Mutating a helical minibinder against a PadR transcription regulator

The target was a bacterial protein containing the N-terminal domain of a PadR transcription regulator. Its binding site combined a hydrophobic patch on helices with a largely basic rim that extended onto neighboring loops and strands.

Target sequence: MKLLSRQEEMLLIAVWRLQHDAYGVKIRELLKELTGKEWAFGAIFTMLDRLVQKELLTSYLTDPTPERGGRSKRIYQLRKDGKQALIEIQQVQKSLWDGLEGLSLEKN

Starting binder, 89 residues: HEEEKEENEEEEEEEEEEEEEEERTIADIFRFLESVMALERYDKNFKKNKEIHISKLEDALDFLDESPSEAAKIVKKKIEEYIERLRSQ

Structure prediction before any mutation:
Amino acid sequence: MKLLSRQEEMLLIAVWRLQHDAYGVKIRELLKELTGKEWAFGAIFTMLDRLVQKELLTSYLTDPTPERGGRSKRIYQLRKDGKQALIEIQQVQKSLWDGLEGLSLEKN
Amino acid sequence: HEEEKEENEEEEEEEEEEEEEEERTIADIFRFLESVMALERYDKNFKKNKEIHISKLEDALDFLDESPSEAAKIVKKKIEEYIERLRSQ
């Protein structure tokens, strides 16, 4: 089992949630919405490239369309191993968080 | 009158935070452009990956298109000029 950083886990989750719209700008926007954290633009691409090198993601270039000024987008998708990693992480997280009922900042 | 002052101060604080956030992102995009230009000089695989580098720069243009700021327009122009140079090679 490969060890993933917390940031790598969040990137895999973002790619899964965005489906066919998982490109750099959208991934950054979703992560900001979900976590409140602003990601440096270059850092996102560096980590996405590493996840492709680890064969957890794949990517492809879209054809340019007139609606977008002729720009291509690099779309990321989870490979089988990326999906497997998320499933295993989710199972571990459930085990870790199980029994934390009653965790609160306000106690009477 | 004091309630109006408090509401205006909250709106001013939100606008200031949004402007600061946008400025940081624009500066970060400029640093990203600089990093790609550095890779062009020092990475043996740059030409093989040229379209990948261009696609990342075009993602940044999508963000800059949404910004009315003068800084965004300047950085956008720099990125567009650089992409044009890469494509002319």

Target F41 and F45 formed the center of the patch. From the binder's first helix, D28 and I29 lay against target F41, while F32 covered target G42 and F45. The second helix crossed the same patch and presented acidic side chains to the loop bearing target R71. Nothing here was measured: the structures were predicted, and each change in binding reflects how a model rated that variant's interface.

Trial 1 made D59→I in the second helix, where the aspartate hydrogen-bonded to the backbone of target G24 and touched target F45. The variant scored far below the starting design. It could not be placed reliably on the target, perhaps because a branched hydrocarbon cannot satisfy exposed backbone groups.

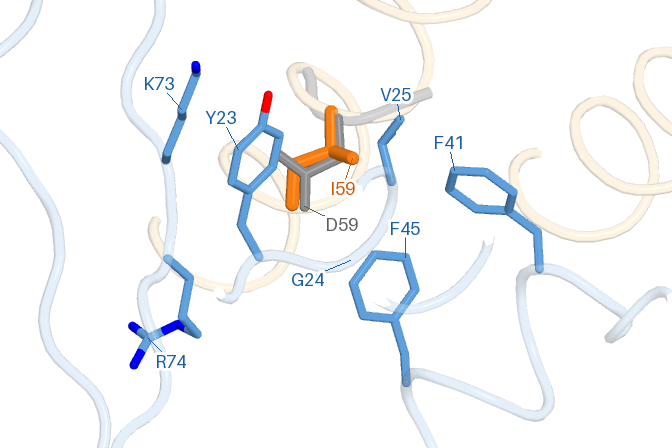
D59→I overlaid on the earlier pose, with the old side chain gray, the new one orange, and target residues including G24, F45 and R74 blue. The close-ups each come from a single predicted structure, whose polar contacts are dashed; a bond that most other predictions lack is treated as absent in the text.

Trial 2 combined E21→N + I29→L + L61→D. Binder E21 formed a salt bridge with target K32, I29 rested on target F41, and L61 lay along target R71. Predicted affinity decreased. N21 lost the bridge, L29 kept its contact, and D61 paired with the arginine. Although binder F63 reached target V25, D59 and A60 lost their contacts with the target, suggesting that the second helix sat less well.

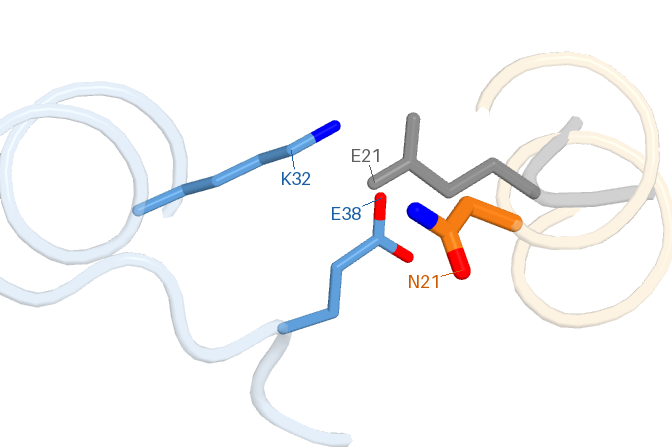
E21→N beside target K32 and E38.

Trial 3 introduced K56→A + A60→F + E80→D. Binder K56 touched target F45 and paired with target D49, A60 met target F41, and E80, in the third helix, grazed target R71. The calculation favored this combination, which became the best design so far. F60 spanned target V25, F41 and F45, A56 still touched F45, and D80 made no lasting contact. Binder S55 and D62 picked up target R74 and K73, respectively, while I52, E58 and D59 lost some packing. The new ring probably filled the hydrophobic patch better, though its contribution was not isolated.

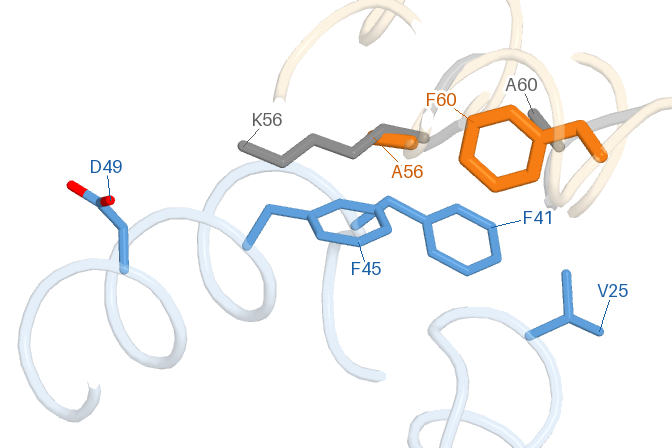
A60→F + K56→A with target V25, F41, F45 and D49.

On that background, trial 4 tested D59→F. The aspartate now lay against target Y23 and hydrogen-bonded to the target backbone at G24 and R74. The predicted effect was strongly negative. The binder shifted, with F59 settling among target G24, F41, I44, F45 and L48, while binder D28 and I29 came away from F41. Burying this ring apparently cost the first helix its seating.

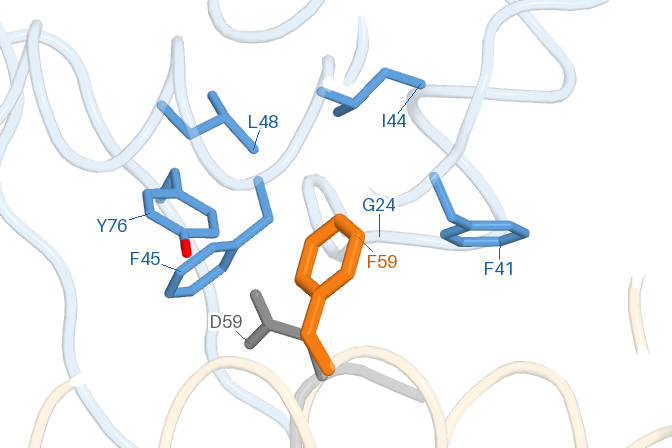
D59→F near target F41, I44, F45 and L48, with the old binder overlaid on the new pose.

Trial 5 made D28→N, at a residue that lay over target A40 and F41 and hydrogen-bonded to the F41 backbone. This was predicted to weaken binding greatly, and no dependable pose emerged. Since asparagine is nearly the same size, the carboxylate's charge or its strength as a hydrogen-bond acceptor probably mattered.

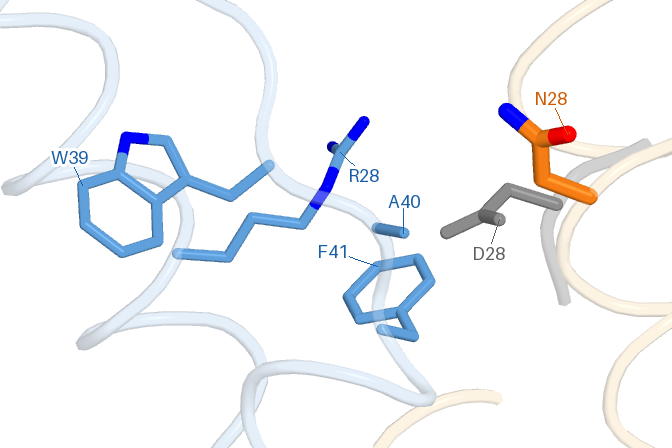
D28→N with target R28, W39, A40 and F41.

Trial 6 changed the neighboring residue, I29→M, where isoleucine also leaned on target F41. Predicted affinity increased sharply, and M29 joined the best design so far. Methionine touched the same ring, so the contacts alone did not explain the gain. Its flexible, unbranched chain may have fitted the aromatic surface more closely.

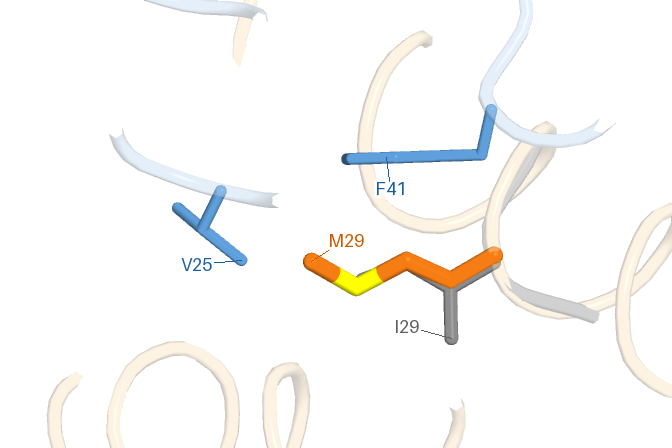
I29→M beside target V25 and F41.

Trial 7 combined M29→I + K47→A + S55→E. Binder M29 covered target F41, K47 had no persistent partner, and S55 touched and hydrogen-bonded to target R74. The variant scored far below the best design so far, and its placement was uncertain. Undoing the methionine gain could account for much of this, so the other mutations could not be judged.

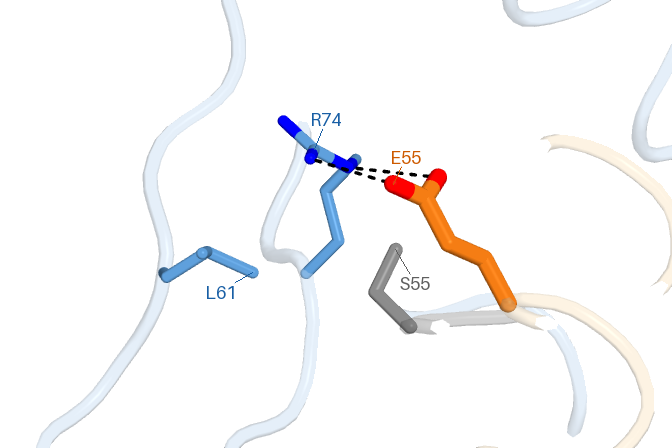
S55→E near target L61 and R74.

In trial 8 the mutations were S55→T + F60→W + D65→E. Binder S55 hydrogen-bonded to target R74, F60 sat among target V25, F41 and F45, and D65 paired with target R71. The calculation strongly disfavored the set. E65 kept the salt bridge, but T55 touched target L61 and R74 without the hydrogen bond, and W60 exchanged target F45 for R28. Either the lost bond or a poorer fit of the larger ring could have been responsible.

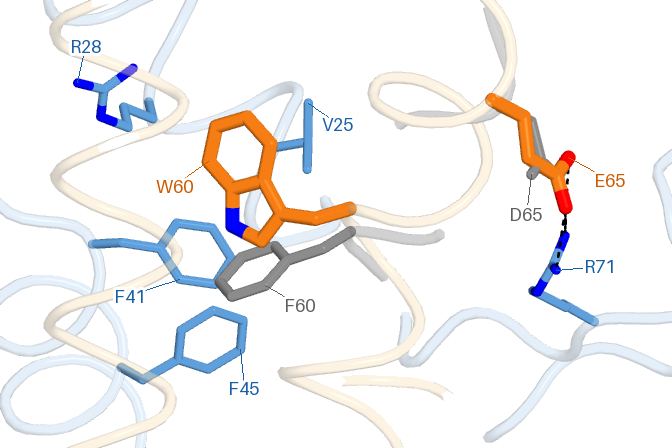
F60→W + D65→E with target V25, R28, F41, F45 and R71.

Trial 9 made E21→K + D62→E + F63→Y. Binder E21 paired with target K32 while lying near the like-charged E38, D62 bridged target R71 and K73, and F63 brushed target V25 and E29. Predicted affinity decreased steeply. K21 and Y63 made only glancing contact, and E62 held target K73 but lost R71. The longer acid may have been badly placed to engage both, although the mutations' effects could not be separated here.

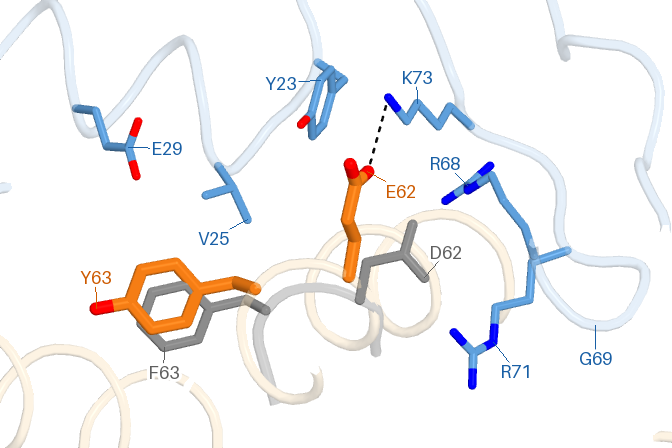
D62→E + F63→Y among target residues including V25, E29, R71 and K73.

Trial 10 tested A56→L, where alanine touched target F45. The predicted effect was positive, and leucine was carried forward. L56 met the same ring, presumably covering more of it. Binder D59 also gained contact with target K73 and gave up its hydrogen bond to target G24, so that particular bond appeared dispensable.

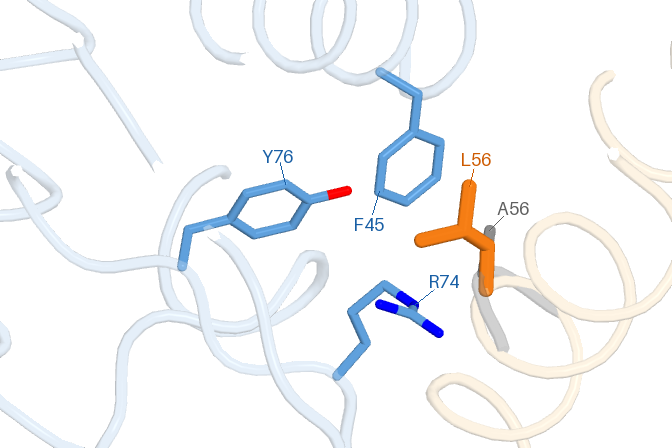
A56→L with target F45, R74 and Y76.

Trial 11 made R24→K in the first helix. The arginine lay against target E38 in a salt bridge, close to the positive charge of target K32. Predicted affinity was essentially unchanged, and R24 stayed. Lysine scarcely reached E38, and binder T25 stopped packing against target R28, which suggested that neither interaction contributed much overall.

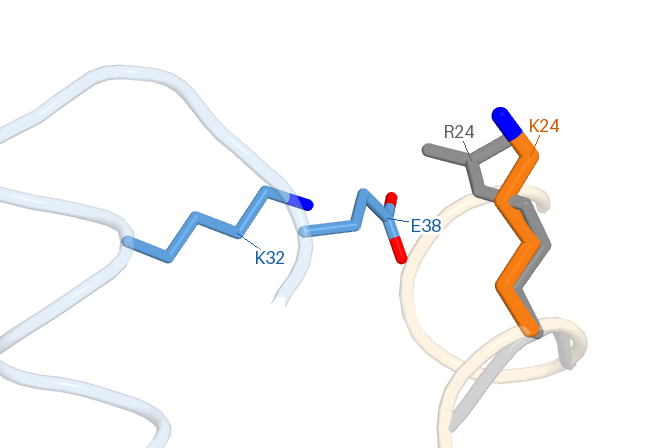
R24→K beside target K32 and E38.

Trial 12 brought together M29→I + D62→E + F63→Y. Binder M29 rested on target F41, D62 paired with target R71 and K73, and F63 skimmed target V25 and E29. These mutations were predicted to weaken binding substantially. I29 still met F41, Y63 settled on V25, and binder L56 reached target R74, but E62 again lost R71. Giving up both the methionine and that bridge probably outweighed the added packing.

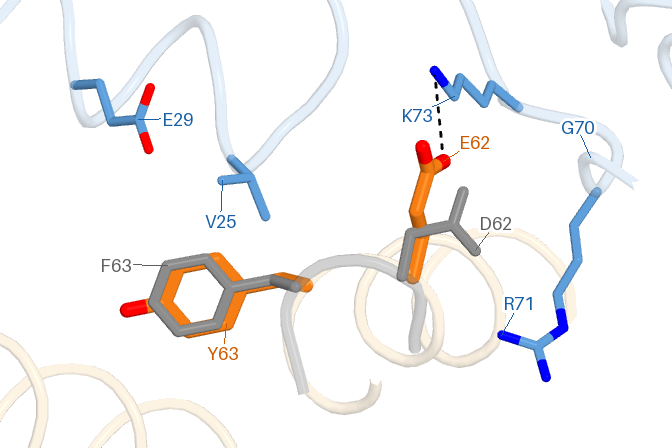
D62→E + F63→Y with target V25, E29, G70, R71 and K73.

Trial 13 made L61→K, replacing the binder leucine that lay along target R71. It scored far below the best design so far. Lysine kept the contact but put a positive charge beside the arginine, and binder D28 lost target A40 and came near the acidic target E38. Repulsion was one plausible cause, and the loss of leucine's nonpolar surface was another.

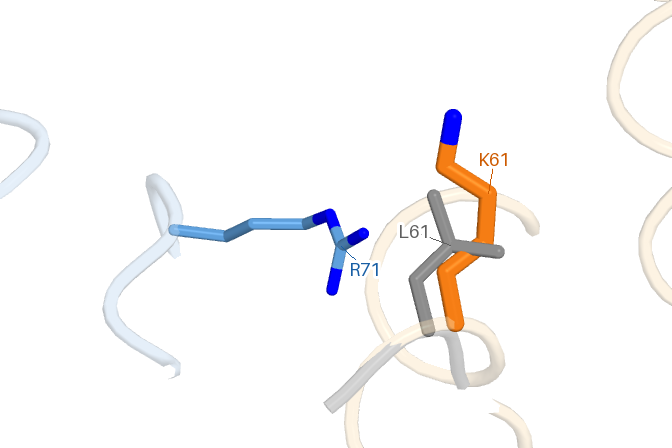
L61→K next to target R71.

Trial 14 combined E21→K + D28→N + L56→F. Binder E21 paired with target K32, D28 held the backbone of target F41, and L56 covered target F45. The predicted effect was large and negative, with no trustworthy pose to inspect. D28→N had been very costly alone, so this said little about phenylalanine at binder position 56.

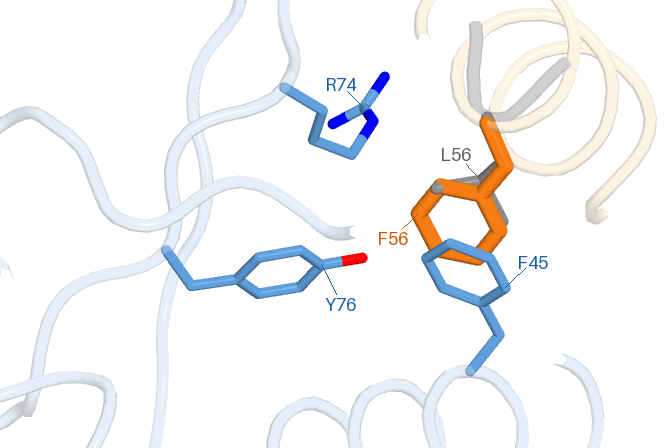
L56→F with target F45, R74 and Y76.

Trial 15 tested L61→E, again at the leucine lying against target R71. The mutation was strongly disfavored by the calculation. Glutamate touched the arginine without forming a salt bridge, and binder T25 and D59 lost their packing on target R28 and K73, respectively. With either charge faring badly, the position seemed to need hydrophobic contact, which the long side chain of an arginine can provide.

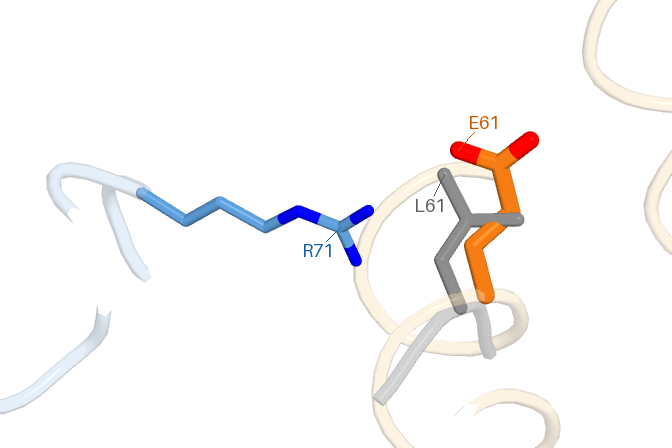
L61→E next to target R71, with the old binder overlaid on the new pose.

Trial 16 introduced D28→W + L61→P + D62→E. Binder D28 sat on target A40 and F41, L61 on target R71, and D62 between target R71 and K73. Predicted affinity decreased greatly, and the model found no convincing arrangement. Any of the changes could have contributed: tryptophan removed a backbone-binding carboxylate, proline tends to disrupt helices, and E62 had lost a salt bridge in earlier variants.

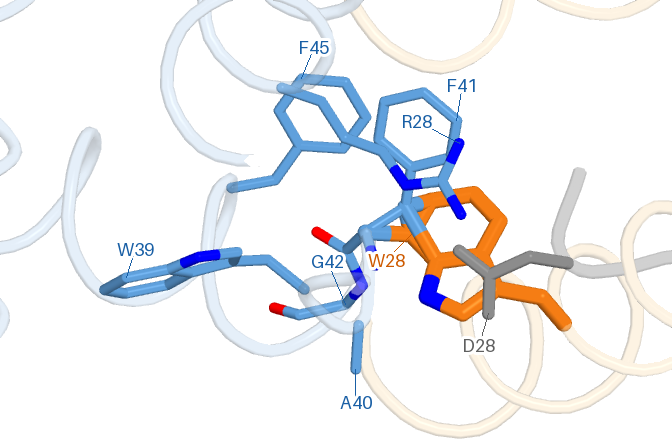
D28→W among target residues including A40, F41, G42 and F45.

Trial 17 made E21→I + R24→M + T25→N along the first helix. Binder E21 and R24 formed salt bridges with target K32 and E38, respectively, while T25 hydrogen-bonded to target R28 and touched both it and target F41. The variant scored far below the best design so far and had no well-defined pose. The cause may have been the loss of threonine or the removal of both charges together.

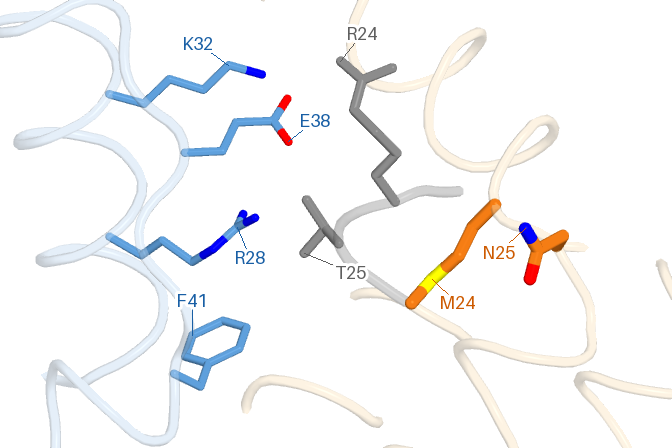
T25→N + R24→M overlaid on the earlier pose, with target R28, K32, E38 and F41.

Trial 18 tested D59→N, where aspartate lay against target Y23 and K73 and hydrogen-bonded to the backbone of target R74. The mutation was predicted to weaken binding. Asparagine kept the packing but lost the hydrogen bond, while binder L56 gained contact with R74. The penalty was milder than with isoleucine or phenylalanine on earlier backgrounds, consistent with a small polar site best served by a carboxylate.

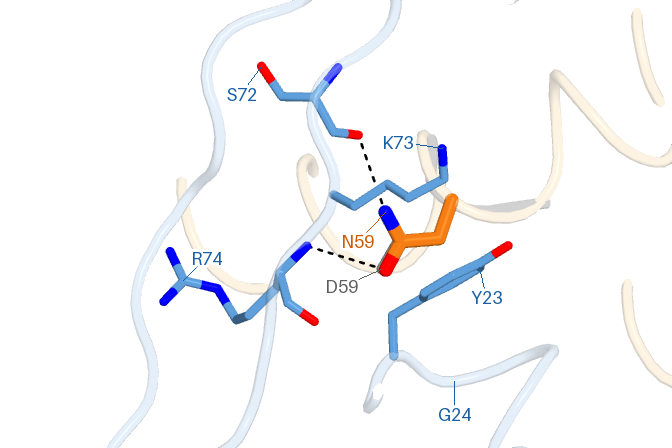
D59→N with target Y23, G24, S72, K73 and R74.

Trial 19 made E21→K alone, at the glutamate that paired with target K32 and lay near target E38. It scored about level with the best design so far and was not kept. K21 hardly touched either residue, and binder T25 lost its packing on target R28. The salt bridge thus appeared expendable, pointing to the accompanying mutations as the source of the losses in trials 9 and 14.

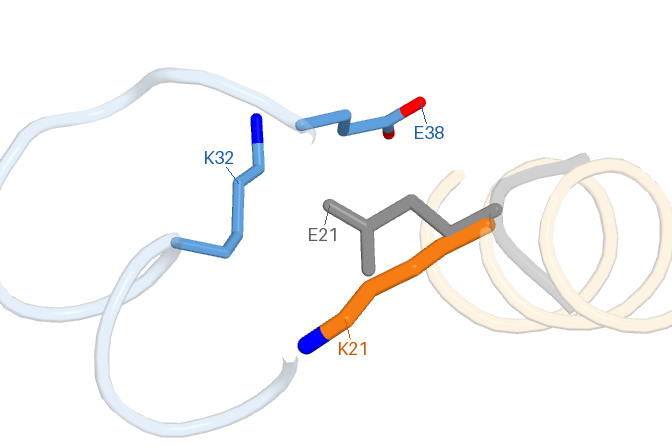
E21→K beside target K32 and E38.

The best design overall came from trial 10 and carried I29→M + K56→L + A60→F + E80→D relative to the start. It scored far above the starting design, and its interface was predicted with confidence.

Final binder sequence: HEEEKEENEEEEEEEEEEEEEEERTIADMFRFLESVMALERYDKNFKKNKEIHISLLEDFLDFLDESPSEAAKIVKKKIDEYIERLRSQ

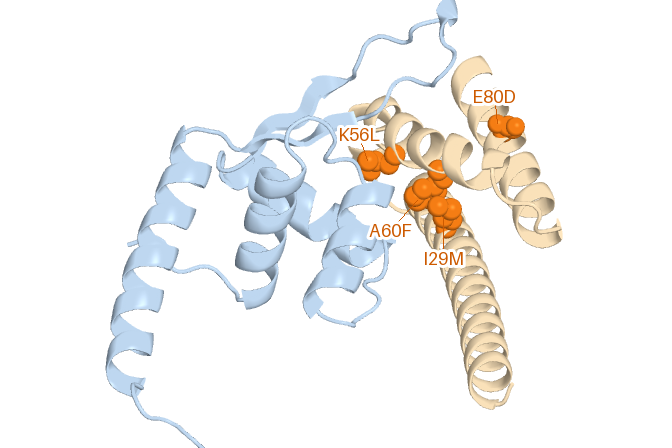
The final complex, with the target pale blue, the binder pale orange, and side chains that differ from the start as orange spheres.

For this target, the predictions favored a closely fitted hydrophobic cover over F41 and F45. On the binder, that meant methionine over isoleucine at 29 and leucine over alanine at 56, both established by single mutations. Phenylalanine at 60 was supported only in combination, and F32 lay on the patch but was never varied. Beside this core, the calculation preferred aspartate at binder positions 28 and 59, where it hydrogen-bonded to the target backbone and even asparagine was a poor substitute.

Against the target's basic loop, the favored arrangement was a nonpolar binder L61 alongside the short acids D62 and D65, with S55 bonding to target R74 nearby, though only the leucine was tested alone. The peripheral binder positions 21 and 24 each tolerated lysine. The predictions argued against a hydrophobic residue at binder position 59, a charge of either sign at 61, and treating similar side chains as interchangeable at 28, 29 or 59.